# Minibinder variants against a THUMP domain

A phenylalanine sits on a helix at the heart of this site, among charged neighbours. The target is the THUMP domain of ribosomal RNA large subunit methyltransferase K/L from Syntrophotalea carbinolica. Nothing here is assayed; all structures and effects on binding are predicted by a model.

Target sequence: TAYRICLWSRLASRVLMPIAEFSAEDPDQLYAAVGAVPWEEHMTAAGTLAVDAQLRRSKINHSRFAALRVKDAVVDRFRERFDQRPSIDLERPDIRLNLHIDRDQATLSLDL

Starting binder: MSLEEKAERLPYAEDPERALAELMNEAIRRIAEILRRHPDKLSEEQKREYNDIIDRMIDFKMEKDEYSEEGISILRLAVYLYNKFYEENGQ

The two are predicted to dock like this:
Amino acid sequence: TAYRICLWSRLASRVLMPIAEFSAEDPDQLYAAVGAVPWEEHMTAAGTLAVDAQLRRSKINHSRFAALRVKDAVVDRFRERFDQRPSIDLERPDIRLNLHIDRDQATLSLDL
Amino acid sequence: MSLEEKAERLPYAEDPERALAELMNEAIRRIAEILRRHPDKLSEEQKREYNDIIDRMIDFKMEKDEYSEEGISILRLAVYLYNKFYEENGQ
């Protein structure tokens, strides 16, 4: 029991809670879809965030740029709605986001 | 308007921080397109230069994402490398 719990914890040390699923074939579609998420329900404009991305068989062929487009979409939504944006903290963000794309199937998750 | 002209107009933009961020995104896309479409026209050193400047722009935007002399300098180098490709290849 303890061994199984420890192994599961190690495998899920970064527990992902999906918050949106959408189609994304290029960075503009990704930006638009992410921007439609009601981020104000998950975080504040005064908080900090970081984004990681893993892409498989995607026409978006640069994972770091995909992560950047996600960050842009979140930041831009807060700027437009609240005239305030979250800051970036790659080491200890208040919210860590994970983008996973397989072909054109994107899942955006909170990394708990 | 060319990347160079857009970069020259940055200090006069309504929102220079946003303008710099968007122009870096555009520069990343255009340089990545050169790497994807024309790898045979680049030496291994040039490929490394282009990948390096893309990485520098992404790092800057993910770590700092601000209107600053550092950001402008990185963008100017990116624009220079982008223009150099077309000068050397007759465009």

The 91-residue binder meets that phenylalanine, target F65, with helices 2 and 3. Each variant edits the parent, the best design so far, and its edits carry forward only if it becomes the new parent. Residues belong to the binder unless labelled as the target's.

## 1. R18H, D55E, I58Q, M62Y

R18 and D55 form salt bridges with target E80 and R64, respectively. I58 rests against target R64 and F65, and M62 against target A67 and L68. Carrying these edits, the binder is predicted to attach far less firmly. No reliable pose emerges, so the cause stays open.

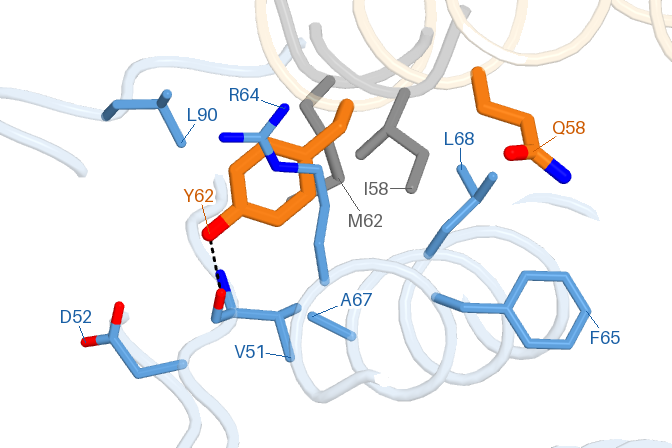
M62Y and I58Q, old side chains gray and new ones orange, with target R64, F65, A67 and L68 in blue. Here and below, any dashes link polar atoms that lie close in one sampled model; some don't hold up in repeat predictions, and the text doesn't count them.

## 2. R29E

On helix 2, R29 pairs with target D28 and touches target F65, but lies near positive target R69. Versus the parent, R29E is predicted to bind far better and becomes the new parent. E29 contacts target P27 and F65. Relieving repulsion from target R69 probably outweighs placing an acid beside target D28.

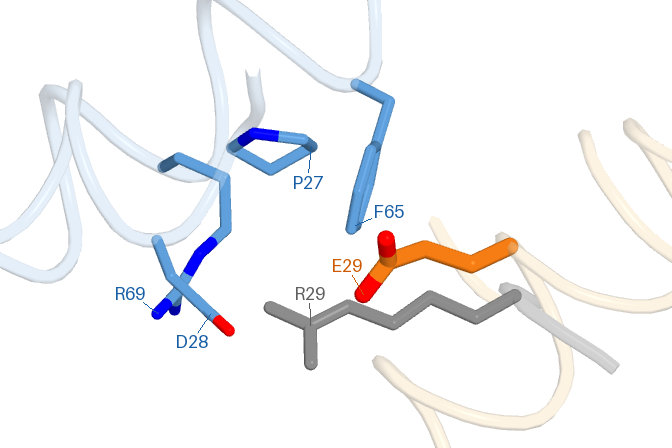
R29E with target P27, D28, F65 and R69.

## 3. I28M, E29Q, R36A, D55G

I28 and E29 touch target F65, R36 meets target N61, and D55 pairs with target R64. This combination tends to worsen modelled binding sharply. The pose is unresolved, though glycine may cost both a salt bridge and helix stability.

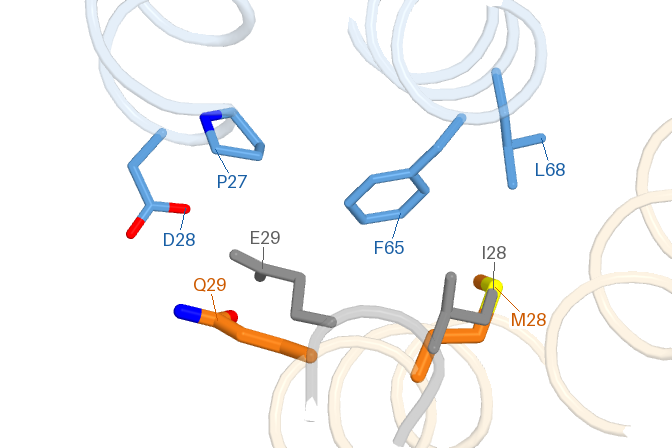
I28M and E29Q with target P27, D28 and F65.

## 4. N25H, E33K, R36Y, D65P

N25 contacts target F65, E33 and R36 lie by target N61, and loop residue D65 pairs with target K71. Predicted binding deteriorates greatly versus the parent. Without a dependable pose, contacts cannot explain the loss.

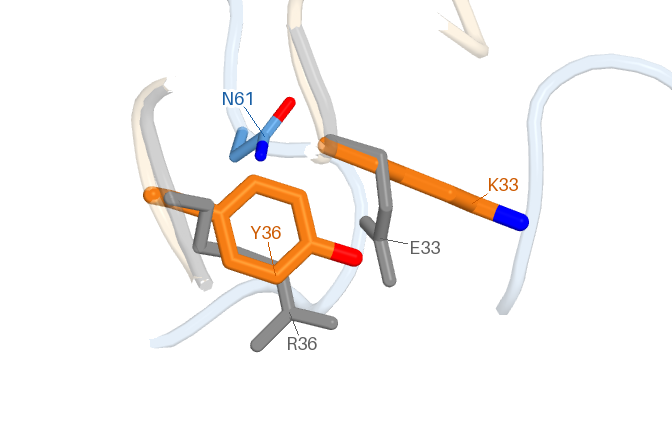
R36Y and E33K near target N61, laid onto the parent's pose.

## 5. N25K

N25, on helix 2, leans on target F65. Carrying N25K, the binder is expected to attach far less firmly. Lysine keeps that contact but also reaches target R69, so repulsion between positive charges is a likely cause.

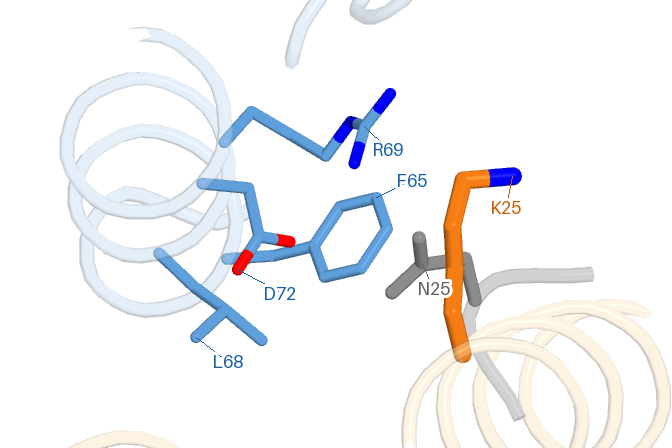
N25K with target F65, L68, R69 and D72.

## 6. E29S, D59K, K61Q, M62F

E29 touches target P27 and F65, D59 pairs with target R64, and K61 and M62 contact target L68 and K71. Versus the parent, this variant binds worse in the model. S29 only grazes target F65, K59 loses the salt bridge, and Q61 and F62 release target K71. Any of these losses could contribute.

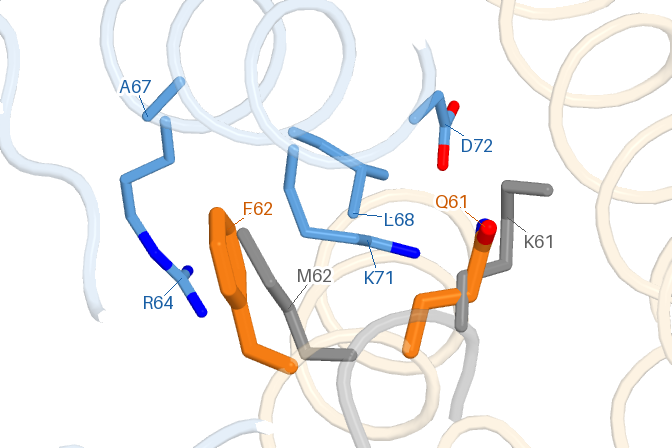
M62F and K61Q with target A67, L68 and K71.

## 7. N25M, E29Q, I54V, D65Y

N25 and E29 border target F65, I54 touches target H62, and D65 pairs with target K71. Together the edits tend to worsen predicted binding greatly. No trustworthy pose results; removing acids that face a largely basic helix may contribute.

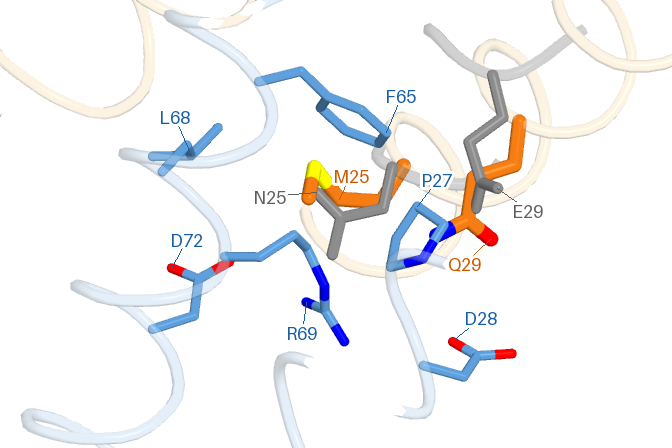
N25M and E29Q with target P27, F65 and R69.

## 8. R18N

R18, on helix 2, has no lasting target contact in this parent. With R18N, computed binding deteriorates. Asparagine makes none either, and the contacts do not explain the decline.

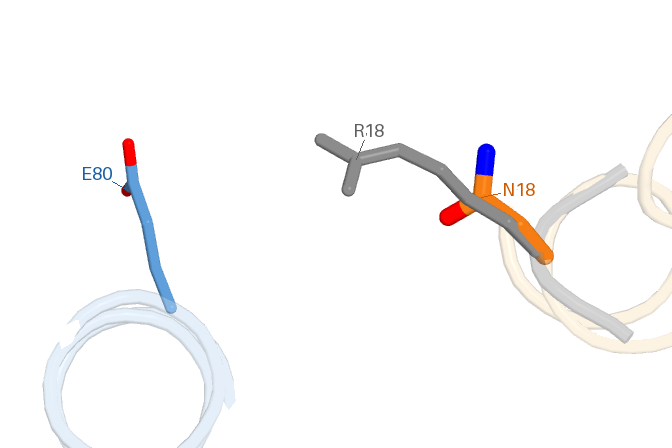
R18N with target E80.

## 9. E33Q, R36K, D55T, M62R

E33 and R36 sit by target N61, D55 pairs with target R64, and M62 covers target A67, L68 and K71. Carrying these edits, the binder is predicted to attach far less firmly. Its placement is uncertain, but losing an acid and adding arginine near basic target residues could both hurt.

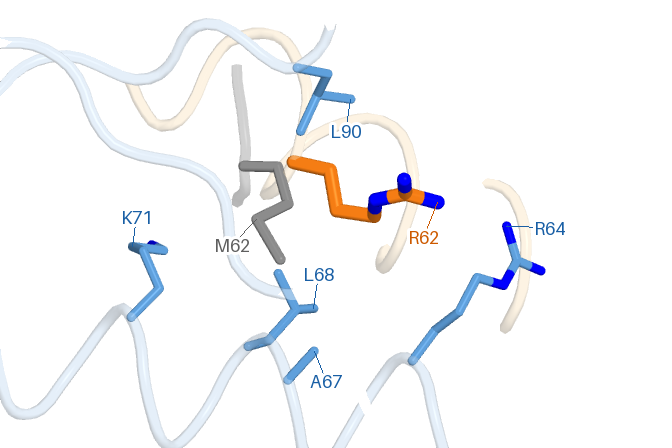
M62R with target R64, A67, L68 and K71.

## 10. I28L, A32Q, I58E, D59W

I28 and I58 flank target F65, A32 brushes target N61, and D59 pairs with target R64. Versus the parent, modelled binding is far worse, with no settled pose. Burying a charge at position 58 is one possible cause among several.

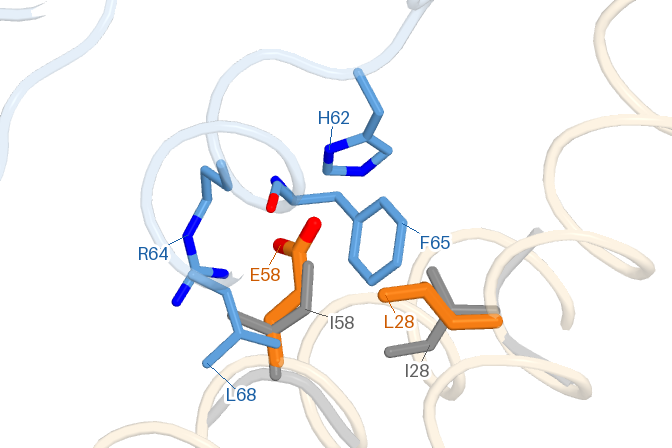
I58E and I28L laid onto the parent's pose, with target R64, F65 and L68.

## 11. A32L

Consider A32L, on helix 2, where alanine scarcely reaches target N61. The edit improves predicted binding greatly and gives the new parent. Leucine lies against target H62 and F65, probably filling space that a methyl group leaves empty. Elsewhere, N25 regains a hydrogen bond to target D72, and D65 a salt bridge to target R85.

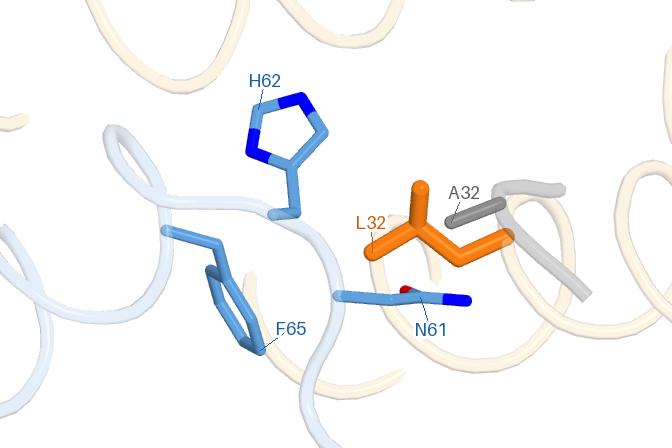
A32L with target N61, H62 and F65.

## 12. I58F

I58, on helix 3, sits against target R64 and F65. With I58F, predicted binding deteriorates sharply. The ring also reaches target H62 and L68, but L32 loses target F65 and E29 loses target P27. The extra bulk seems to disturb the fit of helix 2.

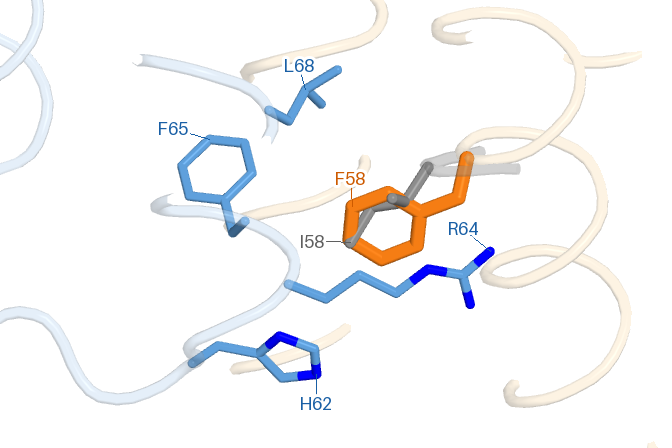
I58F with target H62, R64, F65 and L68.

## 13. M62Q

M62, on helix 3, spans target A67, L68 and K71. Carrying M62Q, the binder is expected to attach less firmly. Glutamine trades that packing for a hydrogen bond to target R64, apparently a poor substitute for covering nonpolar surface.

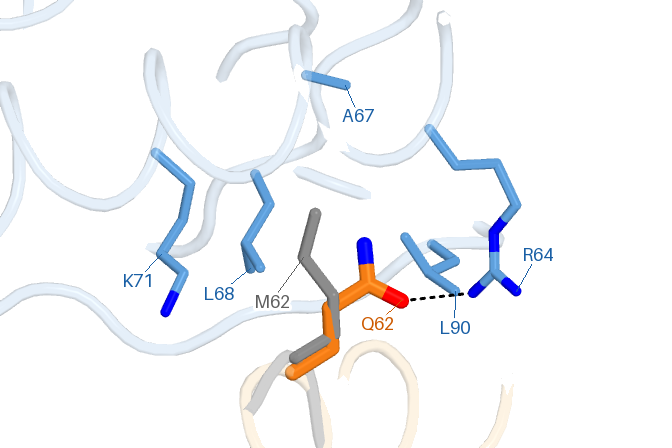
M62Q with target R64, A67, L68 and K71.

## 14. K61Y

K61, on helix 3, lies along target L68 and shares a backbone hydrogen bond with target K71. Versus the parent, K61Y is predicted to bind far worse. Those contacts survive, but the pose shifts, parting I28 from target F65 and N25 from target D72. The rigid ring may not fit where a flexible chain does.

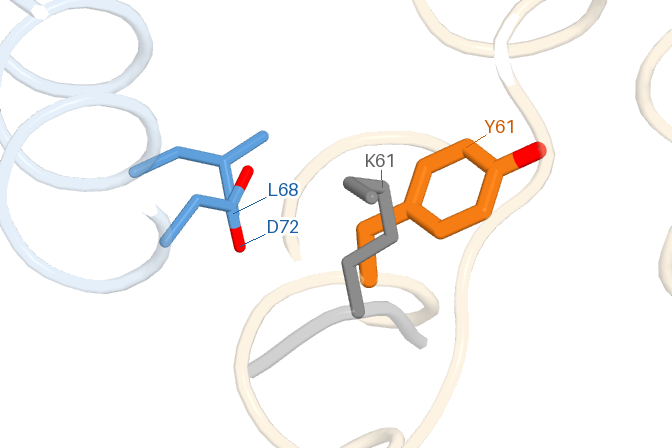
K61Y with target L68 and D72.

## 15. I28K

Consider I28K, which replaces a helix 2 contact with target F65. It worsens computed binding greatly and leaves no credible pose. A charged amine is probably ill suited to this nonpolar spot.

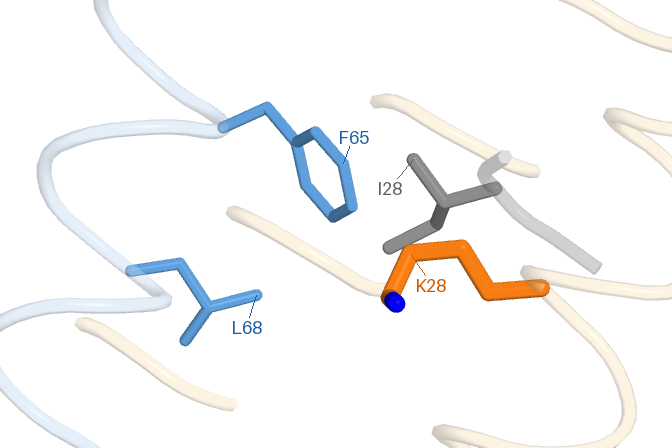
I28K with target F65 and L68.

## 16. E29D, I54V, I58L, D65V

E29 and I58 touch target F65, I54 grazes target H62, and D65 bridges target K71 and R85. Predicted binding deteriorates greatly versus the parent. The conservative edits retain their packing, but V65 forfeits the salt bridges and M62 leaves its patch. D65V is a plausible cause, though it is not tested alone.

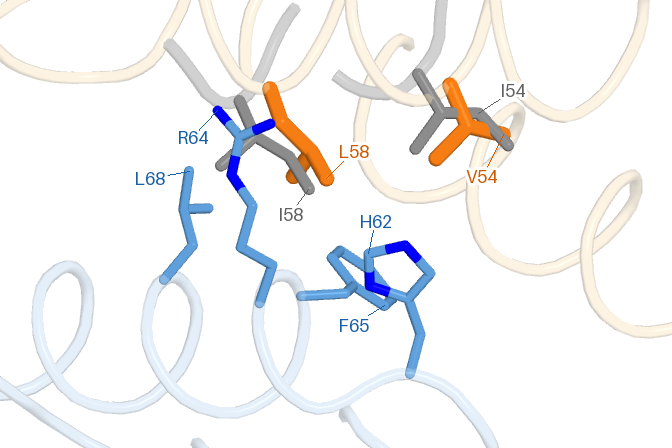
I58L and I54V with target H62, R64, F65 and L68.

## 17. E17I, R36E, K61R, M62F

E17 has no stable contact, R36 skims target N61, and K61 and M62 meet target L68 and K71. Carrying these edits, the binder is predicted to attach more firmly and becomes the new parent. I17 remains unengaged, E36 hydrogen-bonds to target N61, R61 adds a salt bridge to target D72, and F62 extends the packing to target I88. No edit earns sole credit, and M62F also appears in the less favorable variant 6.

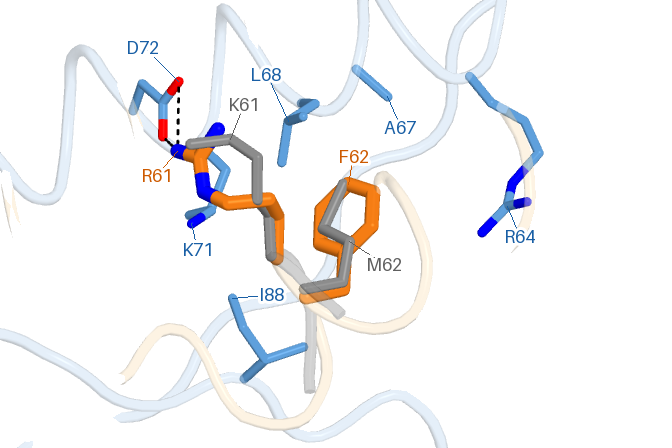
M62F and K61R with target L68, K71, D72 and I88.

## 18. L32E

L32 now rests on target H62. Versus the parent, L32E binds far worse in the model. Glutamate still touches that histidine, while I54 loses it. With alanine also inferior, the position appears to need nonpolar bulk.

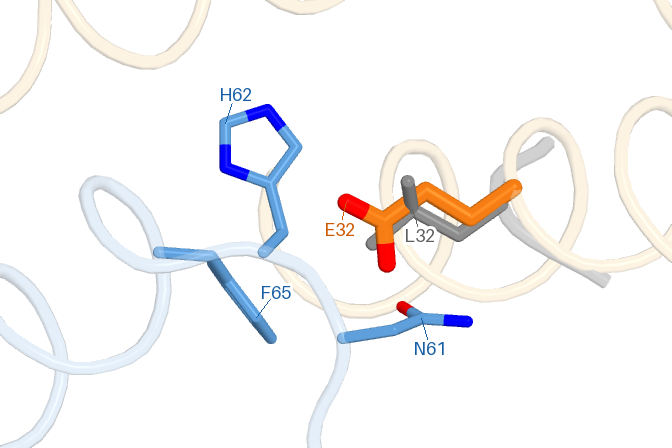
L32E with target N61, H62 and F65.

## 19. E36L, D55E, R61I, F62V

E36 hydrogen-bonds to target N61, D55 and R61 pair with target R64 and D72, respectively, and F62 covers the patch around target L68. These edits tend to worsen predicted binding greatly. E55 keeps its salt bridge, but L36 and I61 lose their polar contacts and V62 hardly reaches the patch. The losses probably add up.

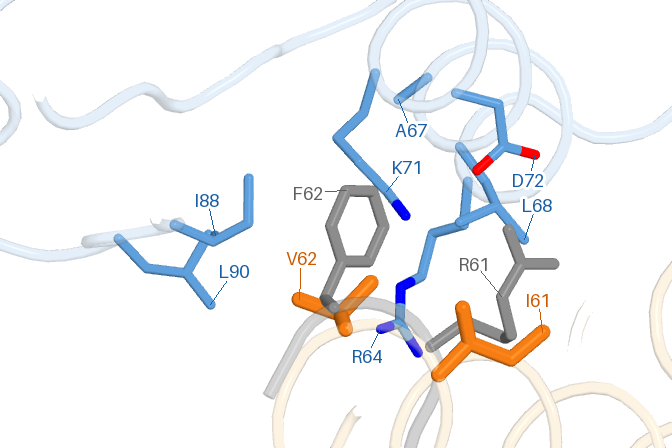
F62V and R61I with target L68, D72, I88 and L90.

## The final design

Variant 17 is the best overall. It carries E17I, R29E, A32L, R36E, K61R and M62F, and is predicted to bind far better than the start, with a confidently modelled interface.

Final binder: MSLEEKAERLPYAEDPIRALAELMNEAIERILEILERHPDKLSEEQKREYNDIIDRMIDFRFEKDEYSEEGISILRLAVYLYNKFYEENGQ

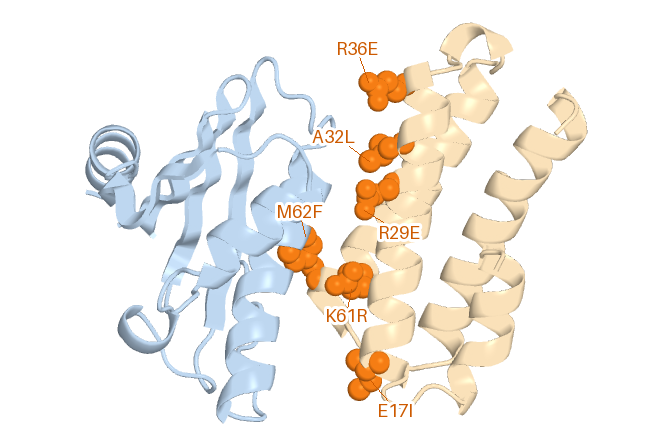
The final complex, target pale blue and binder pale orange, with side chains that differ from the start as orange spheres.

## What this target wants

The predictions favor aliphatic side chains around target F65 and H62: isoleucine at binder positions 28 and 58, and leucine at 32. Position 62 suits a large nonpolar residue, methionine or phenylalanine, over target A67 and L68.

Around this core, they favor acids that complement the target's basic residues: E29 in place of an arginine near target R69, D55 and D59 at target R64, and D65 at target K71 and R85. Support for the aspartates comes only from contacts and combined edits. Position 61 suits a long, flexible basic chain, with arginine reaching target D72.

The single edits argue against lysine at 25 or 28, glutamate at 32, glutamine at 62, aromatic bulk at 58 or 61 and, for unclear reasons, asparagine at 18. In these models, added bulk helps where it fills a gap and hurts where it displaces neighbouring packing.